# Side-chain choices in a minibinder against a TIGR02444 family protein

The starting design is a minibinder of 68 residues in three helices. Its first two helices lie against a mostly helical surface of the target, a TIGR02444 family protein from Alphaproteobacteria.

Target sequence: MSQAFWEWSLDRYEQPGVAAACLDLQDRHGLNVNICLWCLWLATEGRNATPCIEAAMKALAPWSGEITSAIRETRRRLKNRPGADTLYKSVLACELDAEHIEQDLLFELAASAPESRMEVEPAARQALSEYAGLKGLHIDFTPLLKAVLSPVKKV

Starting binder sequence: SEERRQRQFDVLVAIAESDLRRNAADPPPEERSARLAEIARLMVEVAQEPIDAAEVIREVRRRWRASQ

Along binder helix 1, R7 rests against the target's E66, V11 against A70 and I71, and I15 against T74, V91 and C94. Further along, the binder's D19 and R22 hydrogen-bond to target S90. From helix 2, I39, L42 and M43 gather around target L87, while V46 sits among target R77, L78 and R81. In the loop that follows, binder Q48 also leans on R77.

All structures here, and all gains, losses and ties, are computed estimates rather than measurements. Each variant is built on and compared with the working design, the best one up to that point.

## V46Q

What happens when glutamine replaces V46 in binder helix 2?

Result: V46Q ranks worse and is not kept. Valine nestles against target R77, L78 and R81, with a backbone hydrogen bond to R77. The glutamine variant cannot be placed reliably on the target, so its contacts are unknown. Arginines have hydrocarbon stems beneath their charged tips, and together with L78 these probably suit a compact nonpolar residue better than a longer, polar one.

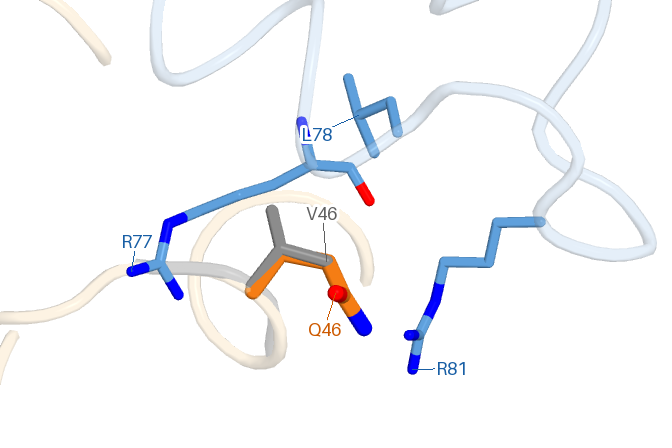
V46Q overlaid on the earlier design's pose, with the old side chain in gray, the new one in orange and target R77, L78 and R81 in blue. Each close-up shows one of several predicted models, with close polar atoms joined by dashes; only those that persist from model to model count as bonds in the text.

## L12M

How does the design fare with methionine in place of L12 in helix 1?

Result: L12M ranks better and joins the working design. Leucine only grazes target T74, and methionine makes no consistent contact with the target. Elsewhere, binder M43 loses its contact with target L87. These changes do not explain the gain.

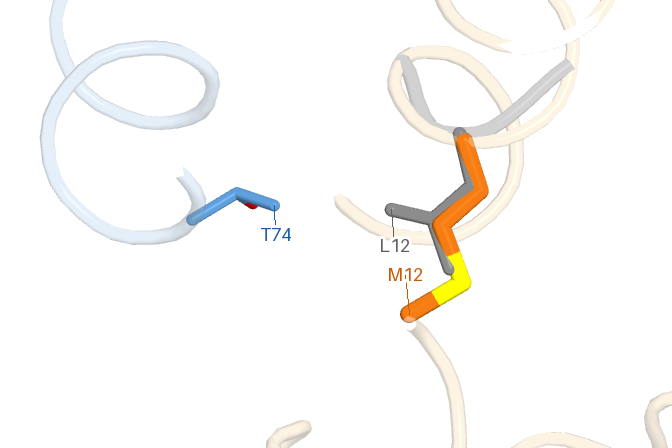
L12M on the binder, shown with target T74.

## D19T

What is the effect of exchanging D19, in helix 1, for threonine?

Result: D19T is predicted to be very harmful, so D19 stays. The aspartate lies against target S90 and hydrogen-bonds to it, whereas the variant has no dependable pose. Threonine can form hydrogen bonds too, but its shorter reach and neutral hydroxyl may be a poor substitute for a carboxylate facing this serine.

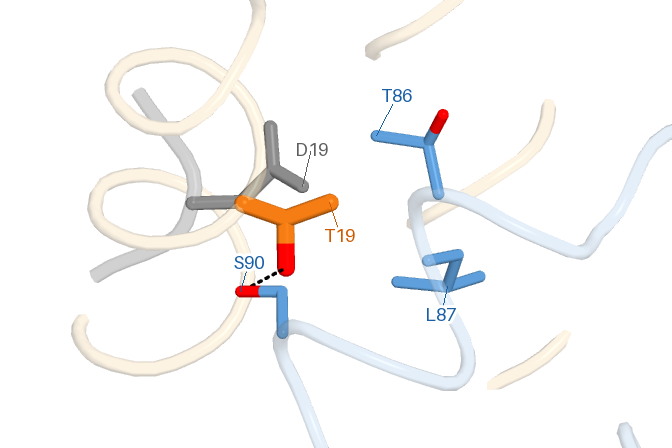
D19T beside target T86, L87 and S90.

## I39V+A53Q

What follows when I39 in helix 2 becomes valine and A53 in helix 3 becomes glutamine?

Result: I39V+A53Q is predicted to be helpful, and both mutations are carried forward. Valine is one carbon smaller than isoleucine but still meets target L87, which binder D19 now touches as well. Position 53 makes no regular target contact before or after. A smaller residue at 39 may let the helices settle differently around L87, though neither mutation is tested alone and the credit cannot be assigned.

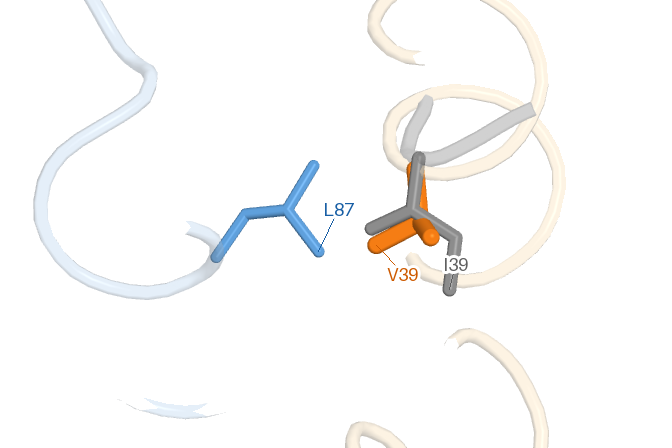
I39V next to target L87.

## R61E

Does reversing the charge of R61, in helix 3, change the ranking?

Result: R61E ranks about the same, and the working design keeps R61. Neither arginine nor glutamate engages the target consistently here, which probably explains why so large a chemical change matters so little.

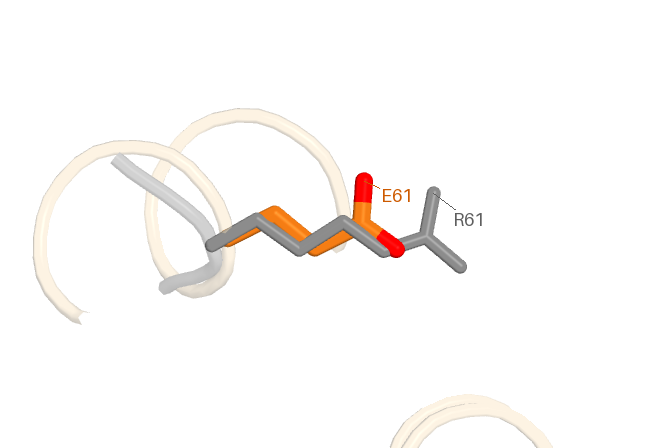
R61E, with no target residue near enough to be drawn.

## V11W

How does tryptophan compare with V11 in helix 1?

Result: With V11W the design ranks far worse, and the mutation is dropped. In the working design, valine fits against target I67, A70 and I71. No convincing bound arrangement emerges with tryptophan. The patch is nonpolar, so the likely difficulty is size: a broad, rigid ring system may not fit between the binder and target helices.

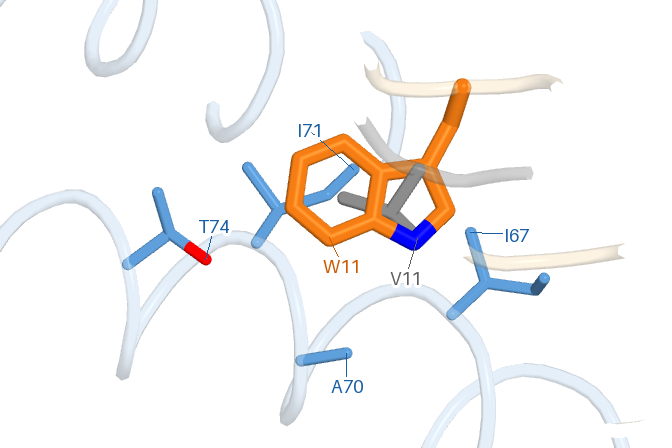
V11W with target I67, A70, I71 and T74.

## L42F

What does phenylalanine do in place of L42 in helix 2?

Result: L42F ranks far worse, leaving leucine in place. Leucine contacts target A84 and L87. Phenylalanine keeps L87 but trades A84 for L78 and R81. Meanwhile, binder V46 loses target L78, binder I15 loses target T74, and binder N23 gives up a hydrogen bond to target S90. The ring appears to make its new contacts at the expense of others, disturbing the fit of both helices.

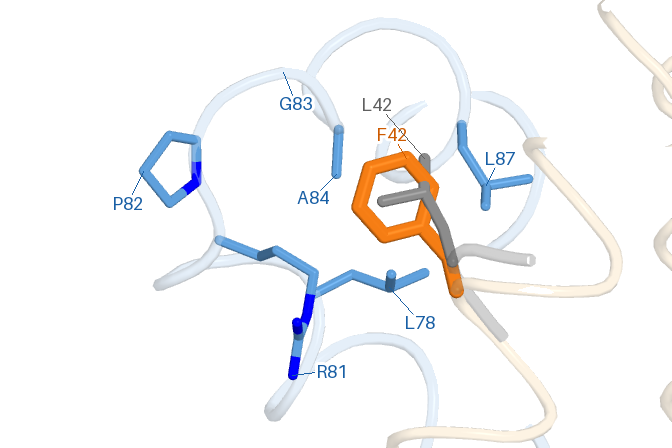
L42F among target L78, R81, P82, G83, A84 and L87.

## N23H+V46E

Where does a variant rank with histidine at 23 in helix 1 and glutamate at 46 in helix 2?

Result: N23H+V46E is predicted to be strongly harmful, and neither mutation is kept. Binder N23 touches target T86 and hydrogen-bonds to S90, while V46 lies against target R77, L78 and R81. The variant's placement is too uncertain to assign contacts. Glutamate might seem a natural partner for the arginines, but it also puts a charge beside nonpolar L78. That reading agrees with V46Q, although the change at 23 could contribute as well.

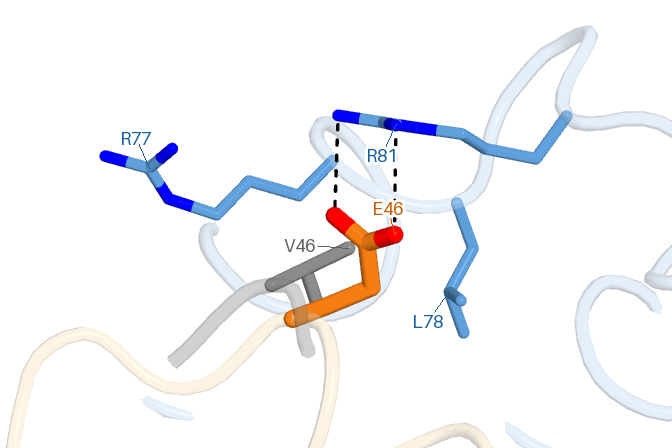
V46E with target R77, L78 and R81.

## V11I

What comes of changing V11 in helix 1 to isoleucine?

Result: V11I ranks better and becomes part of the working design. Valine touches target I67, A70 and I71, but isoleucine retains only I67. Binder V46 regains its backbone hydrogen bond to target R77, and binder I15 loses target T74. The contacts alone do not make the benefit obvious. One extra carbon may adjust how the helix sits without the crowding suspected for tryptophan.

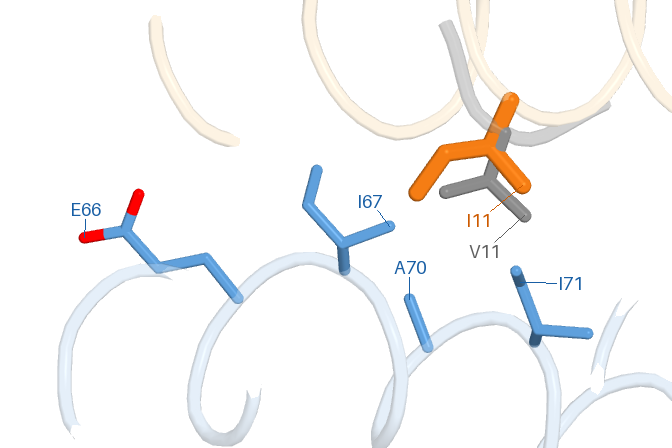
V11I beside target E66, I67, A70 and I71.

## R35S+L42F

How does helix 2 fare with serine at 35 and phenylalanine at 42 together?

Result: The pair R35S+L42F ranks far worse and is set aside. In the working design, R35 rests on target T86, and L42 on target A84 and L87. The variant yields no trustworthy pose. L42F is already predicted to be harmful alone and may account for the drop, so the cost of shortening R35, if any, is unknown.

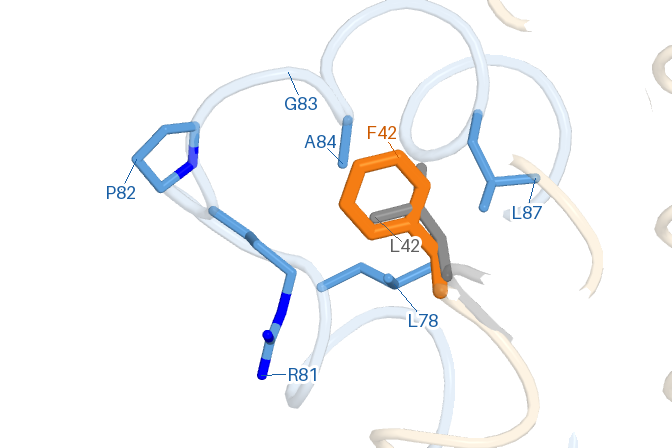
L42F shown with target L78, R81, P82, G83, A84 and L87.

## R61E with I11 in place

What does glutamate at 61 in helix 3 do now that the working design carries I11?

Result: R61E is again predicted to be harmless, ranking about level, and is not adopted. Position 61 still has no lasting target contact with either side chain. A salt bridge between binder R22 and target D97 disappears, which suggests that the design depends little on that pairing.

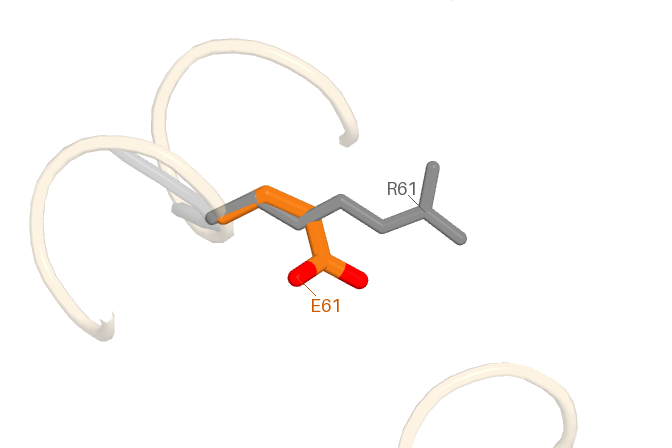
R61E on the binder, with no target residue within drawing range.

## D19L

What happens when leucine takes the place of D19 in helix 1?

Result: D19L ranks far worse, and aspartate is retained. D19 now lies against both L87 and S90 of the target and hydrogen-bonds to S90. With leucine, the binder has no well-defined position. Leucine branches much as aspartate does and could in principle suit L87, but its side chain cannot accept a hydrogen bond, which points to the polar interaction as the important one.

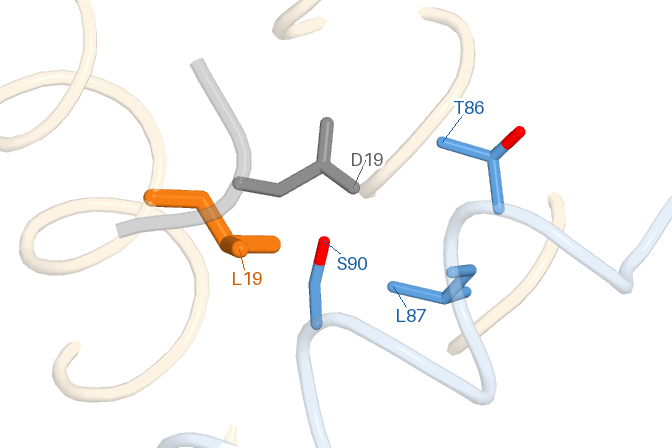
D19L near target T86, L87 and S90.

## D19K

How does lysine compare with aspartate at the same position?

Result: D19K is predicted to be highly harmful and is discarded. The aspartate's contacts with target L87 and S90 give way to an uncertain pose. Lysine is longer, positively charged and a hydrogen-bond donor. Taken with threonine and leucine, it suggests that this site favors an acceptor with aspartate's reach, and perhaps its charge.

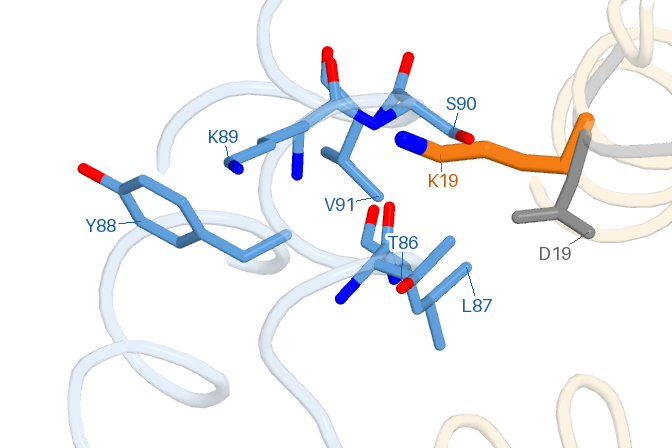
D19K overlaid on the earlier design's pose, with target T86, L87, Y88, K89, S90 and V91.

## V46D

What is the effect of aspartate at position 46 in helix 2?

Result: V46D ranks far worse, so valine remains. V46 has its backbone hydrogen bond to target R77 and fits against R77, L78 and R81, while the variant cannot be positioned with confidence. Here an acidic residue at 46 is tested alone, and the nearby arginines do not rescue it. All the substitutions tried here are consistent with a preference for nonpolar packing.

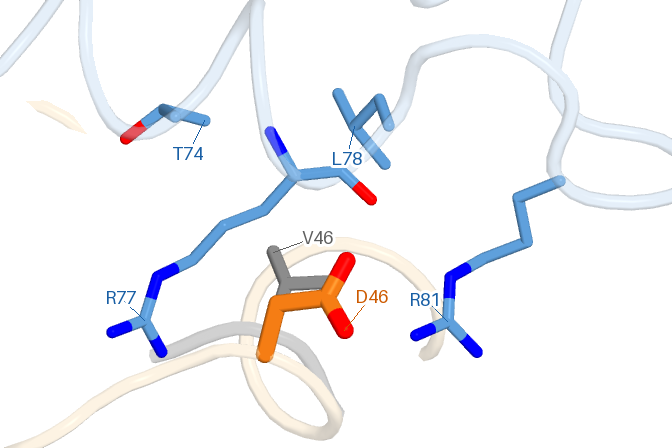
V46D overlaid on the earlier design's pose, with target T74, R77, L78 and R81.

## M12L+S18E

What follows in helix 1 when M12 returns to leucine and S18 becomes glutamate?

Result: M12L+S18E ranks better, and both mutations enter the working design. Unlike methionine, L12 brushes target T74. Serine at 18 hardly reaches target C94, whereas glutamate lies against it, though close to the like charge of target D97.

Elsewhere, binder M43 regains target L87, and binder A47 gains a backbone hydrogen bond to target R77. Binder Q48 leaves R77 and hydrogen-bonds to the backbone of target A70, and the salt bridge from binder R22 to D97 is lost. The added contacts may outweigh the less favorable charges, but the two mutations' contributions cannot be separated.

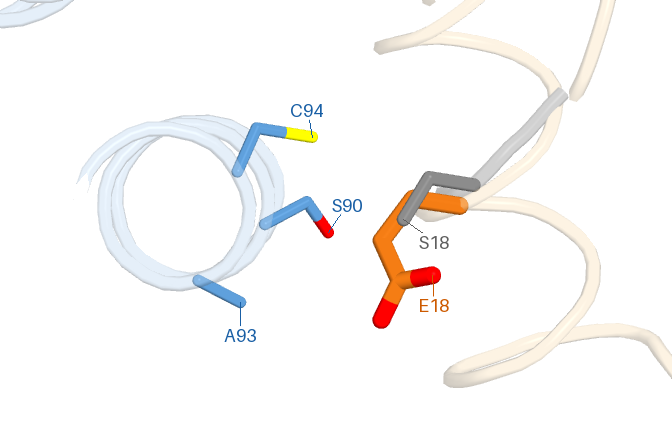
S18E with target S90, A93 and C94.

## I11F

How does the design respond to phenylalanine in place of I11 in helix 1?

Result: I11F is predicted to be very harmful, and isoleucine stays. I11 rests on target I67, while the variant finds no reliable placement. As with tryptophan, an aromatic ring is probably too bulky for a space that accepts valine or isoleucine.

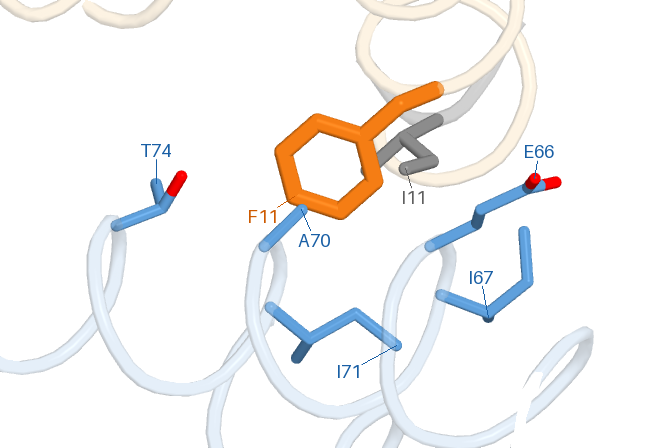
I11F beside target E66, I67, A70, I71 and T74.

## V11I+S18E+I39V+A53Q

The best design overall is the one reached with M12L+S18E. With position 12 back to leucine, it differs from the start by V11I+S18E+I39V+A53Q. It ranks far better than the starting design, and its interface is predicted with confidence.

Final binder sequence: SEERRQRQFDILVAIAEEDLRRNAADPPPEERSARLAEVARLMVEVAQEPIDQAEVIREVRRRWRASQ

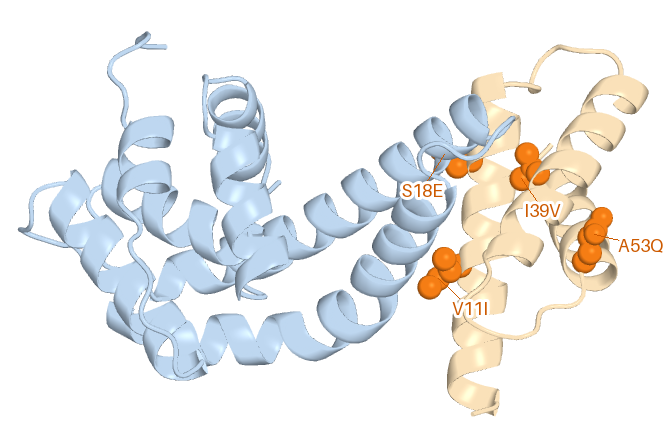
The whole final complex, with the target in pale blue, the binder in pale orange and the side chains that differ from the start as orange spheres.

## What this target wants from a binder

The predictions favor aliphatic side chains of modest size along binder helices 1 and 2. Isoleucine is the best residue tried at 11, facing target I67, and binder I15 covers target V91 and C94. The binder's V39, L42 and M43 surround target L87, and its V46 fits among target R77, L78 and R81.

Among polar contacts, the predictions most clearly favor aspartate at binder position 19, hydrogen-bonded to target S90. The final model also has hydrogen bonds from binder N23 to target S90, backbone hydrogen bonds from binder V46 and A47 to target R77, and bonds from binder Q48 to target A70 and T74. Binder E45 forms a salt bridge with target R81, and binder E18 lies on target C94. No variant isolates the value of these additional contacts.

The predictions argue against aromatic rings at binder positions 11 and 42, polar or acidic residues at 46, and threonine, leucine or lysine at 19. Position 61, which does not engage the target, is predicted to tolerate either charge.